Side-chain changes in a minibinder for a bacterial acetyltransferase

The target is a bacterial GCN5-related N-acetyltransferase.

Target sequence: MTTPDHETPFPRPLSGARLDHVPPALLPPRTALEGRDVVLEPMNAAVHAEDLFAESHGTIEGLKIWDYMTYGPWSDLESYAGTLRDQSAAHDPLFYAIRSRDSGRACGQASFLDTDAKNGVTEIGHIWFGPTLQRTRGATEALFLMLCHAMDDLGYRRMQWRCNALNAKSRAAARRLGFRFEGIFYNNLIFKGRNRDTAWYSILDDEWPEIRDRISTWLRDDNFGSDGRAKSSLSDAMQNRSPSTRGQLAEPE

Starting minibinder: METIEEFFERLRKEIEEKLKGDPELEKKLELLEEMKKYLEEKEKEEGEITYDFMAEFQLYAAKKLGIRRRFDDPVDEETMKALFNFLEERRS

Predicted structure:
């Protein structure tokens, strides 16, 4: 059955810009994403559970990972591994373990979720980095690999980032990666018996080339000293980019 | 509901019409036949079209057609759209 031409039967054109290319984006496959510092591997409980449990439950800093998650922490490895088995079976969210090349250990997780291939929309979420990955180049690279995969390999038009509106770290991370704030859904969810207002952020396909170039430049070896610290701020780089082309759609006050 | 054979025969005819006289026609038909065989083999092995298979097949097809980022060949774009719709209707 052919798709009807939605413009022909009407006396005036439909609203919104016409899209030149409207194929469905590709479904995210269960394939590894290879980086310089990290490898994102499709989650596999038998392979990843021990490392991830130790990284997220072995210290007080690790345990804080769970403060904004709908689940966790767990009292033991076996109950944690059970959750990972369920996550490994899921198609949406599609979970990755983040393996550090330096240590050879899995030390974080991320996922694509709420994927709508027909509209070219997906989301990065269920993100945590263990203490050994936090604030490293590898943590930034992990999310960059996912952005490149969705936007460049799979053809997505919109990448979403959602977080608890009170999660200042997550909101700052979104802005640092070039996501633009779109609004807050008040009383959106209940997490562990508490209200969650959700902050919504996005990267659009017409913004992605500039964002990609700024992140890839920041990740270059010449931006890092021998101590592994970056010489420049990615947050600052994102503040100086092109203004939104959609600001005129916002409601007046 | 179209069989795999019926679907690929229809797709082949559409491509032949659009690329009539085009020197790339024969190569695209060869790639289409390779994709058909790959799909037939996987369906035989698994007995159904799953989400994971559909995702794997879509990426395979994109690589065979030489798609790097976004479609820049209208025939390739239409081919991938047709494959998506065909597989989505049959996916569990």
């Amino acid at each position: 059955m052919t798709t009807p031409d939605h413009e022909t039967p009407f006396p005036r054109p439909l609203s919104g810009a016409r899209l030149d290319h409207v194929p469905p984006a590709l479904l995210p496959p269960r394939t590894a994403l290879e980086g310089r510092d990290v490898v994102l591997e499709p989650m596999n409980a038998a392979v990843h559970a021990e490392d991830l449990f130790a990284e997220s439950h072995g210290t007080i800093e690790g345990l804080k990972i769970w403060d904004y998650m709908t689940y966790g922490p767990w009292s033991d490895l076996e109950s944690y591994a059970g959750t990972l088995r369920d996550q490994s079976a899921a198609h949406d969210p599609l979970f990755y373990a983040i393996r550090s090349r330096d240590s050879g250990r899995a030390c974080g997780q991320a996922s694509f979720l709420d994927t709508d291939a027909k509209n070219g929309v997906t989301e990065i979420g269920h993100i945590w980095f263990g203490p050994t990955l936090q604030r490293t180049r590898g943590a930034t690279e992990a999310l960059f690999l996912m952005l490149c995969h969705a936007m460049d390999d799979l053809g997505y038009r919109r990448m979403q980032w959602r977080c608890n509106a009170l999660n200042a770290k997550s909101r700052a991370a979104a802005r640092r990666l070039g996501f633009r704030f779109e609004g807050i859904f008040y009383n959106n969810l209940i997490f562990k018996g508490r209200n969650r207002d959700t902050a919504w952020y996005s990267i659009l396909d017409d913004e992605w080339p500039e964002i990609r170039d700024r992140i890839s430049t920041w990740l270059r070896d010449d931006n890092f000293g021998s101590d592994g610290r970056a010489k420049s701020s990615l947050s600052d780089a994102m503040q100086n980019r092109s203004p939104s082309t959609r600001g005129q759609l916002a409601e007046p006050e | 509901m179209e069989t795999i054979e019926e679907f690929f025969e229809r797709l082949r005819k559409e491509i032949e019409e659009k690329l009539k006289g085009d020197p790339e026609l024969e190569k695209k038909l060869e790639l289409l036949e390779e994709m058909k065989k790959y799909l037939e083999e996987k369906e035989k092995e698994e007995g159904e079209i799953t989400y994971d298979f559909m995702a794997e097949f879509q990426l395979y097809a994109a690589k065979k057609l030489g798609i790097r980022r976004r479609f820049d060949d209208p025939v390739d774009e239409e081919t991938m759209k047709a494959l998506f719709n065909f597989l989505e209707e049959r996916r569990s």

All structures and binding effects here are computed, and only experiments could confirm them.

Step 1 is K18E, and predicted affinity falls sharply. The binder's Lys18, in helix 1, has no lasting contact with the target, yet with glutamate there the model cannot place the binder reliably. The contacts don't explain this, and the starting sequence remains the working design.

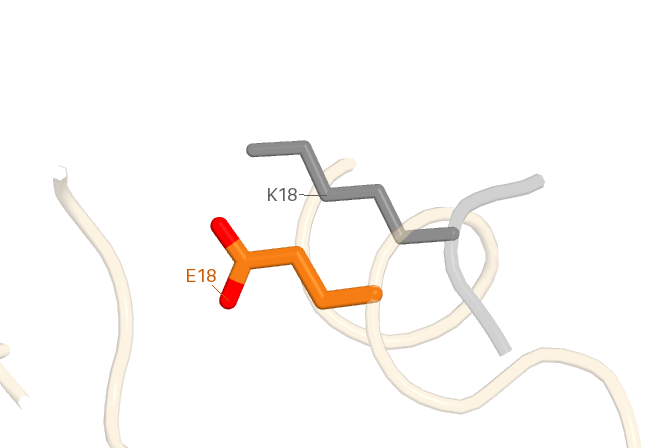
K18E laid onto the earlier pose, with the old side chain gray and the new one orange; target residues, blue in these close-ups, are too distant to appear here. Here and below, any dashes link polar atoms that lie close in one sampled model; the description keeps to bonds found in a majority of the models.

Step 2, E77V/N85D, outperforms the start by a wide margin in silico. Both positions are in binder helix 4. Glu77 hydrogen bonds to the target's His21 and the backbone of Val22, whereas Val77 rests against His21 and Pro23, rings that plausibly suit a compact nonpolar neighbor. Asn85 has no regular partner, and Asp85 just reaches target Lys118. Elsewhere, binder Arg69 moves away from the like-charged Arg212 and bonds to the backbone of Pro24, while binder Arg70 loses its salt bridge to Asp205. This step cannot divide the credit between the changes, and both enter the working design.

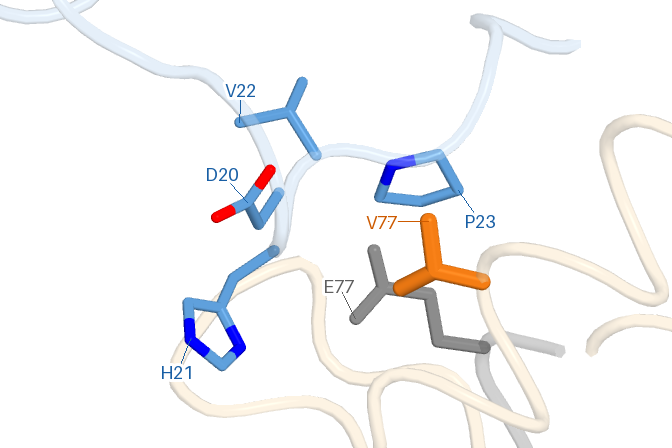
E77V beside target Asp20, His21, Val22 and Pro23.

With step 3, M54L/A62M, the binder is less likely to bind, by the model. In helix 3, Leu54 lies against target Leu27 as methionine did, and Met62 presses on Leu26, which alanine only grazed. However, binder Ala55 loses touch with Leu27, and binder Phe84 trades Ala117 and Lys118 for Leu26. Extra bulk at 62 may disturb the surrounding fit, though either change could be responsible. Neither is kept.

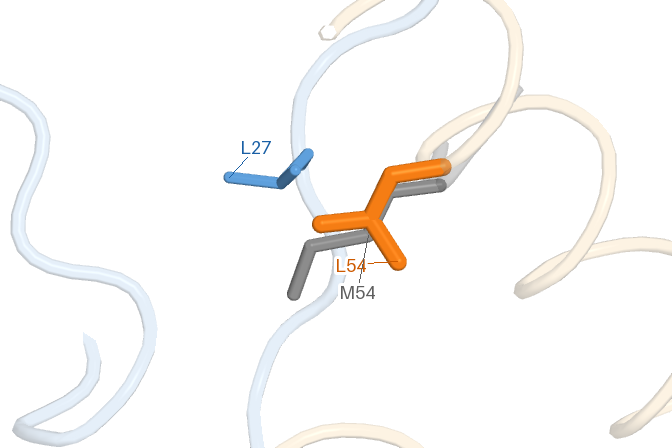
M54L next to target Leu27.

Step 4, E14G, leaves predicted affinity about level. Glu14 in binder helix 1 touches the target's Met1 and hydrogen bonds to its backbone, while glycine hardly reaches it. That bond seems to be worth little, perhaps because chain ends tend to be mobile. The working design keeps Glu14.

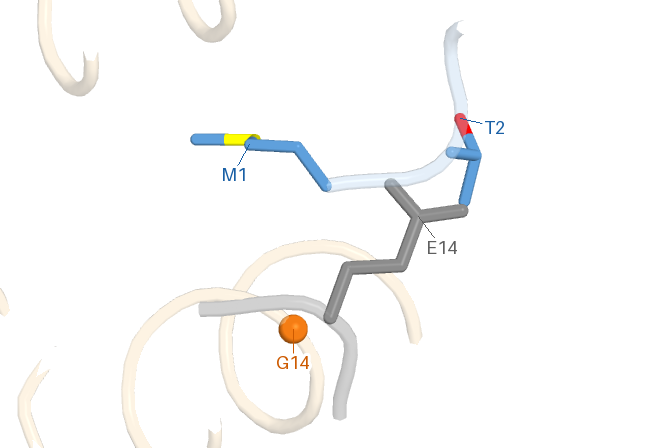
E14G near target Met1 and Thr2.

Step 5 makes Y51T/D52H, which is expected to hurt. Tyr51 in binder helix 3 spans the target's Leu27 and His91 and hydrogen bonds to the backbone of Pro28; the shorter threonine retains only His91. His52 still lies along target Arg30 but lacks the negative charge that gave Asp52 a salt bridge there. Either loss could account for the decline, and the pair is dropped.

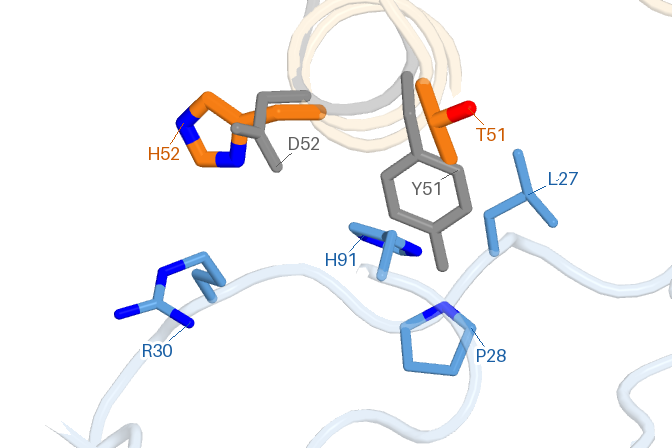
Y51T/D52H with target Leu27, Pro28, Arg30 and His91.

In step 6, E14Q/R69K performs much like the working design in silico. Gln14 lets go of target Met1. In the binder's loop, Arg69 touches Pro23 and Gly155 and bonds to the backbone of Pro24, while lysine keeps only Gly155. These lost contacts appear dispensable here, but nothing is gained, so neither change stays.

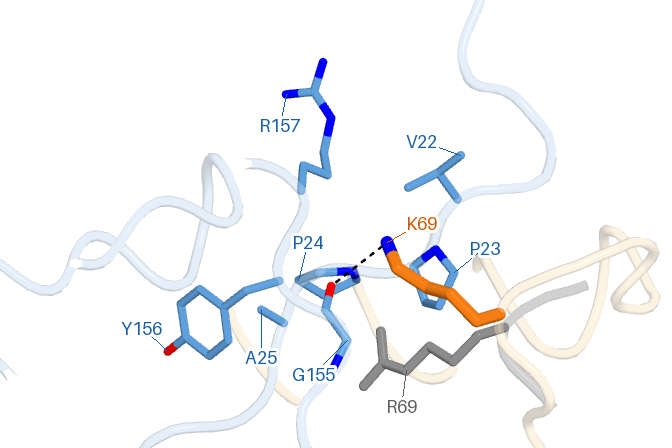
R69K among target residues including Pro23, Pro24 and Gly155.

Step 7 is L59I, and predicted affinity rises. Leu59 in binder helix 3 touches both Leu26 and Pro29 of the target, but isoleucine keeps only Pro29, and binder Gln58 loses its hydrogen bond to the backbone of Leu27. Branching closer to the backbone may fit better beside the proline, although the contacts alone don't account for the gain. Ile59 joins the working design.

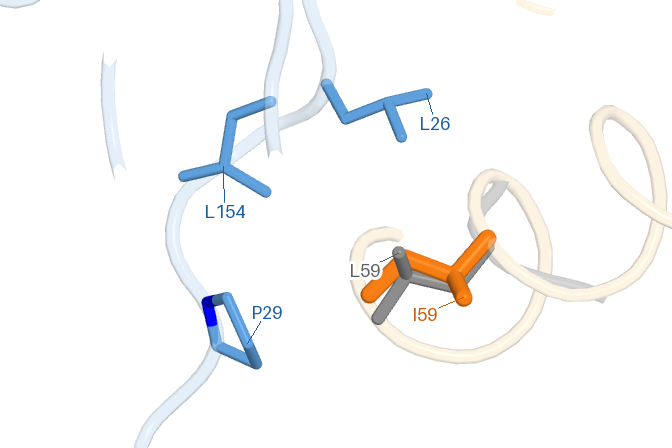
L59I with target Leu26, Pro29 and Leu154.

Step 8, D22S, is expected to make no real difference. This binder loop position has no persistent target contact as either aspartate or serine, which fits the neutral result. Asp22 stays.

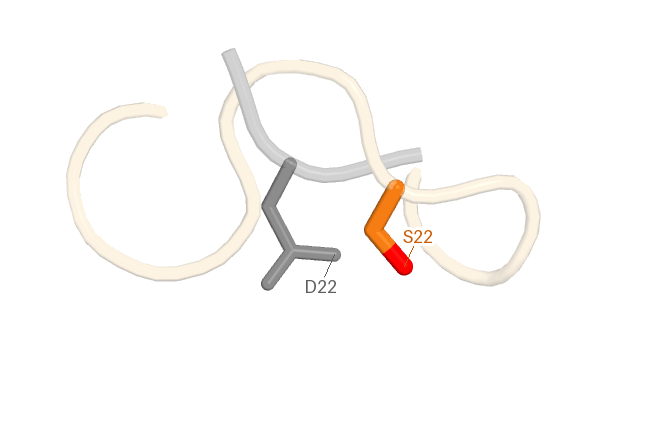
D22S, with no target residue near enough to be drawn.

Step 9 restores the original glutamate with V77E, and the variant badly underperforms in silico. Glu77 regains its hydrogen bond to the backbone of target Val22 but gives up valine's contacts with His21 and Pro23. The binder settles differently, losing the bond from its Tyr51 to Pro28 and the contact of its Ala62 with Leu26. This isolates position 77 and suggests that valine supplied much of the gain in step 2, probably because nonpolar packing serves this spot better than a charged group does. Val77 is retained.

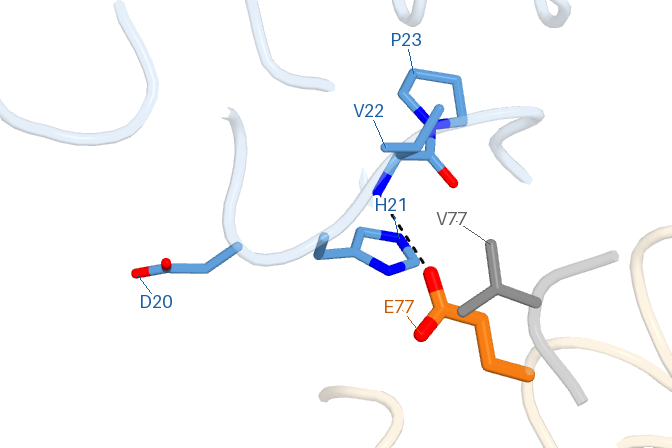
V77E beside target Asp20, His21, Val22 and Pro23.

After A62E in step 10, the binder is far less likely to bind, by the model. Ala62 sits against target Leu26 in the working design, and the glutamate variant yields no trustworthy arrangement of the complex. A longer, negative side chain would probably be cramped beside that leucine and repelled by the target's nearby Asp153. The change is discarded.

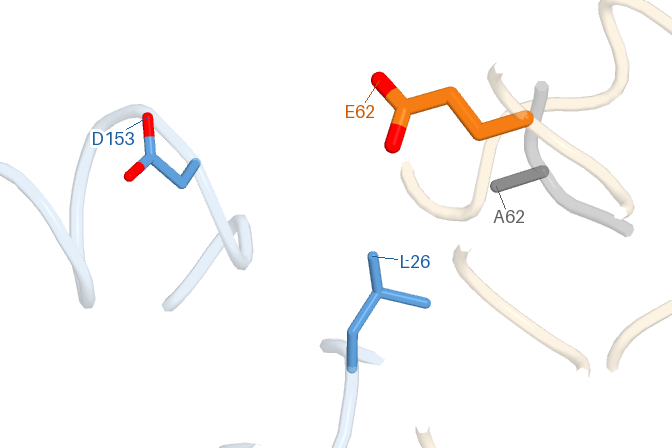
A62E laid onto the earlier pose, with target Leu26 and Asp153.

Step 11 combines R10Y/Q58L and is expected to hurt a great deal. Binder position 10, in helix 1, stays clear of the target with either side chain. In helix 3, Gln58 only brushes the target's Leu26 and Leu27, while Leu58 makes firmer contact with Leu26. The binder repositions, however: its Tyr51 loses His91 and bonds to the backbone of Leu27 instead of Pro28, and its Asp52 loses the salt bridge to Arg30. The added hydrophobic contact may come at the cost of that arrangement, but the changes aren't separated. Both are left out.

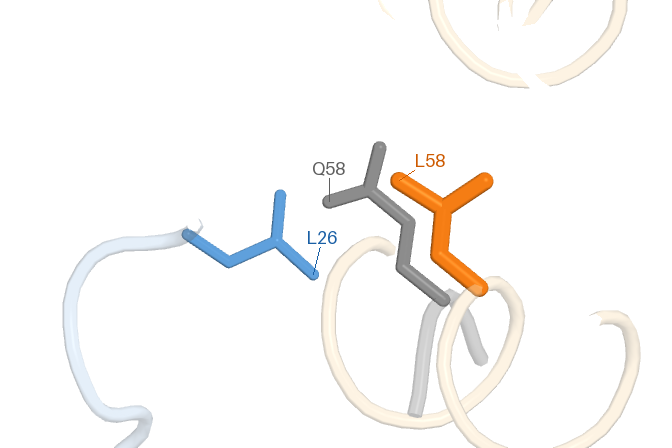
Q58L near target Leu26, with the old binder laid onto the new pose.

For step 12, A55Q/V77Y, predicted affinity drops steeply. The binder's Ala55 nestles against target Leu27 and Pro29, and its Val77 against His21 and Pro23. With both enlarged, the model finds no dependable docking. Crowding at one or both sites is a reasonable guess, and the small residues remain.

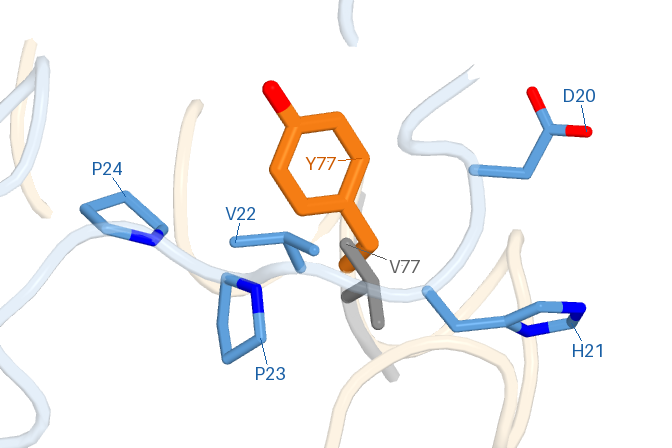
V77Y laid onto the earlier pose, with target Asp20 through Pro24.

Step 13, E14Y/M80L, is expected to help. Glu14 no longer holds steadily to the target in the working design, whereas Tyr14 lies against Met1, and binder Arg10 joins it there. In helix 4, Met80 skims the target's Pro23, Pro24 and Leu26, while Leu80 settles onto Pro24. Binder Gln58 also recovers its bond to the backbone of Leu27, though Phe84 slips off Ala117 and Lys118. Both changes add nonpolar contact, so either could contribute, and both pass into the working design.

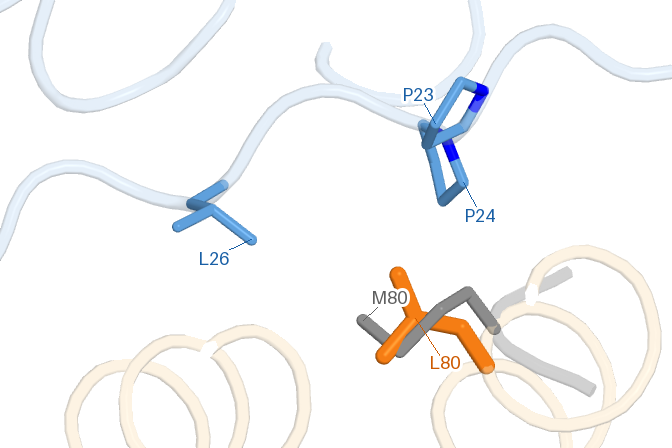
M80L with target Pro23, Pro24 and Leu26.

Step 14 tries Y51T/A62V, which underperforms severely in silico. The model no longer gives a credible complex. Threonine removes the binder ring that reached the target's Leu27, Pro28 and His91, and valine adds bulk where alanine met Leu26. The Thr51 variant in step 5 still docked, which casts suspicion on Val62, but the rest of the binder differs too. Neither change is adopted.

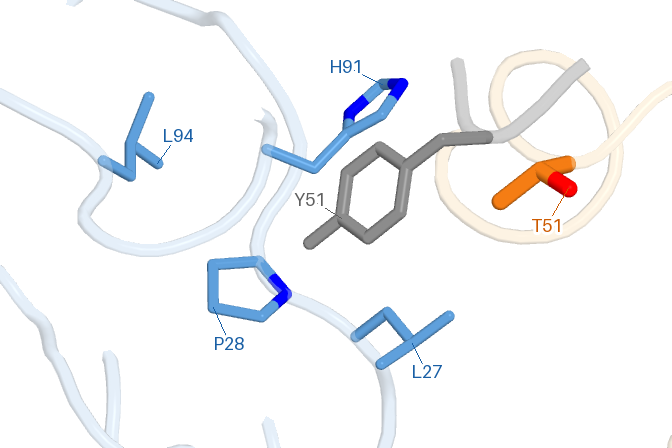
Y51T with target Leu27, Pro28, His91 and Leu94.

Step 15 is Y14L, and predicted affinity falls. Leucine fails to keep tyrosine's contact with target Met1. Farther off, binder Arg69 loses a hydrogen bond to the backbone of Pro23, and binder Asp85 loses its salt bridge to Lys118. This supports a share for Tyr14 in the gain at step 13. Since glycine and glutamine were no better than glutamate, the benefit may need an aromatic ring's reach and flat face. Tyr14 stays.

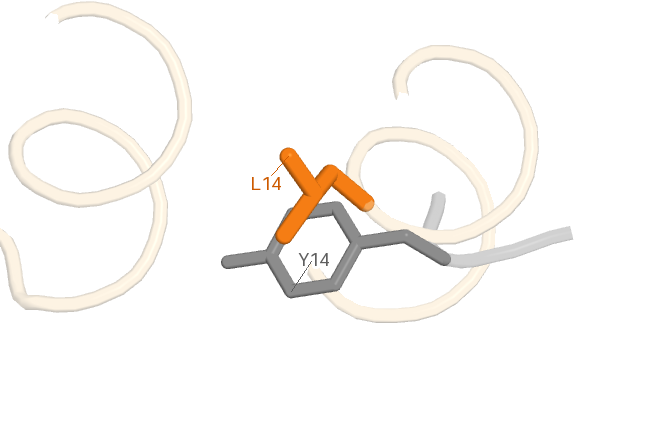
Y14L, with the old binder laid onto the new pose and no target residue close enough to draw.

Step 16, A62N, makes the binder much less likely to bind, by the model. Asn62 leaves target Leu26 and only glances off Asp153. The whole binder moves, taking its Arg10 and Tyr14 off Met1 and switching the Tyr51 hydrogen bond from Pro28 to Leu27. Every variant with a larger residue at 62, polar or not, has fared worse, which points to limited room. Ala62 is kept.

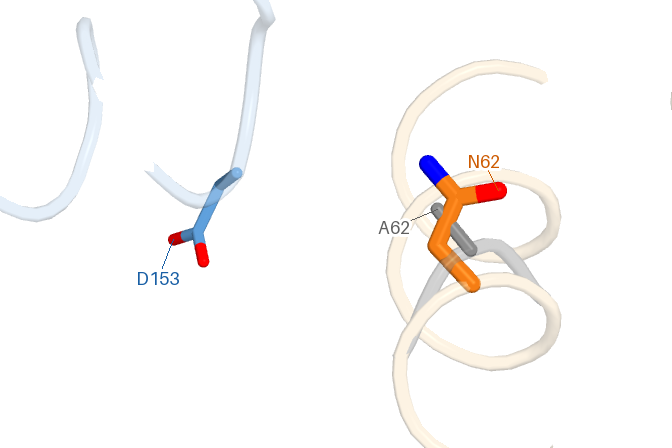
A62N near target Asp153, with the old binder laid onto the new pose.

The best design overall is the one from step 13, carrying E14Y/L59I/E77V/M80L/N85D. It far outperforms the start in silico, and its interface is predicted with confidence.

Final sequence: METIEEFFERLRKYIEEKLKGDPELEKKLELLEEMKKYLEEKEKEEGEITYDFMAEFQIYAAKKLGIRRRFDDPVDVETLKALFDFLEERRS

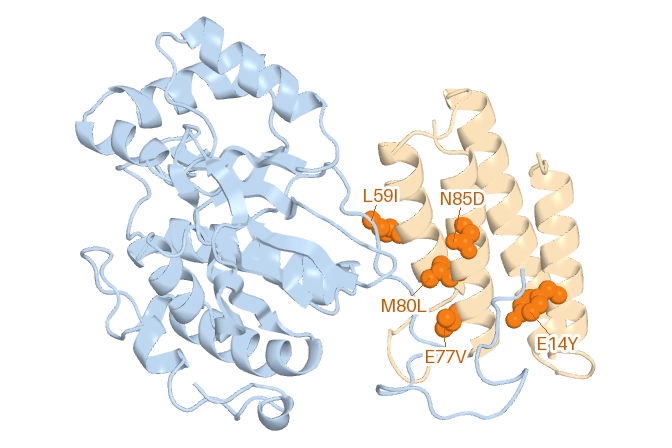
The whole final complex, with the target pale blue, the binder pale orange and side chains that differ from the start as orange spheres.

The predictions favor a binder that fits closely along the target's proline-rich loop from His21 to Arg30. On helix 4, they favor compact, nonpolar Val77 against His21 and Pro23, with Leu80 and Phe84 covering Pro24. On helix 3, they favor alanine at 62 against Leu26 and isoleucine at 59 against Pro29. The modelled fit also uses small Ala55, Met54 and Gln58 along Leu27, and aromatic Tyr51 reaching His91 and the Pro28 backbone, though these were only changed in pairs.

Around that core, the model prefers tyrosine at binder position 14 against target Met1. Acidic Asp52 and Asp85 pair with the target's Arg30 and Lys118, but their separate worth is untested. The predictions argue against glutamate at 77, the larger side chains tried at 62, and swapping Lys18 for glutamate. They also call for caution in enlarging the residue at 55, trimming Tyr51, or adding a hydrophobic contact that moves the binder off its existing ones.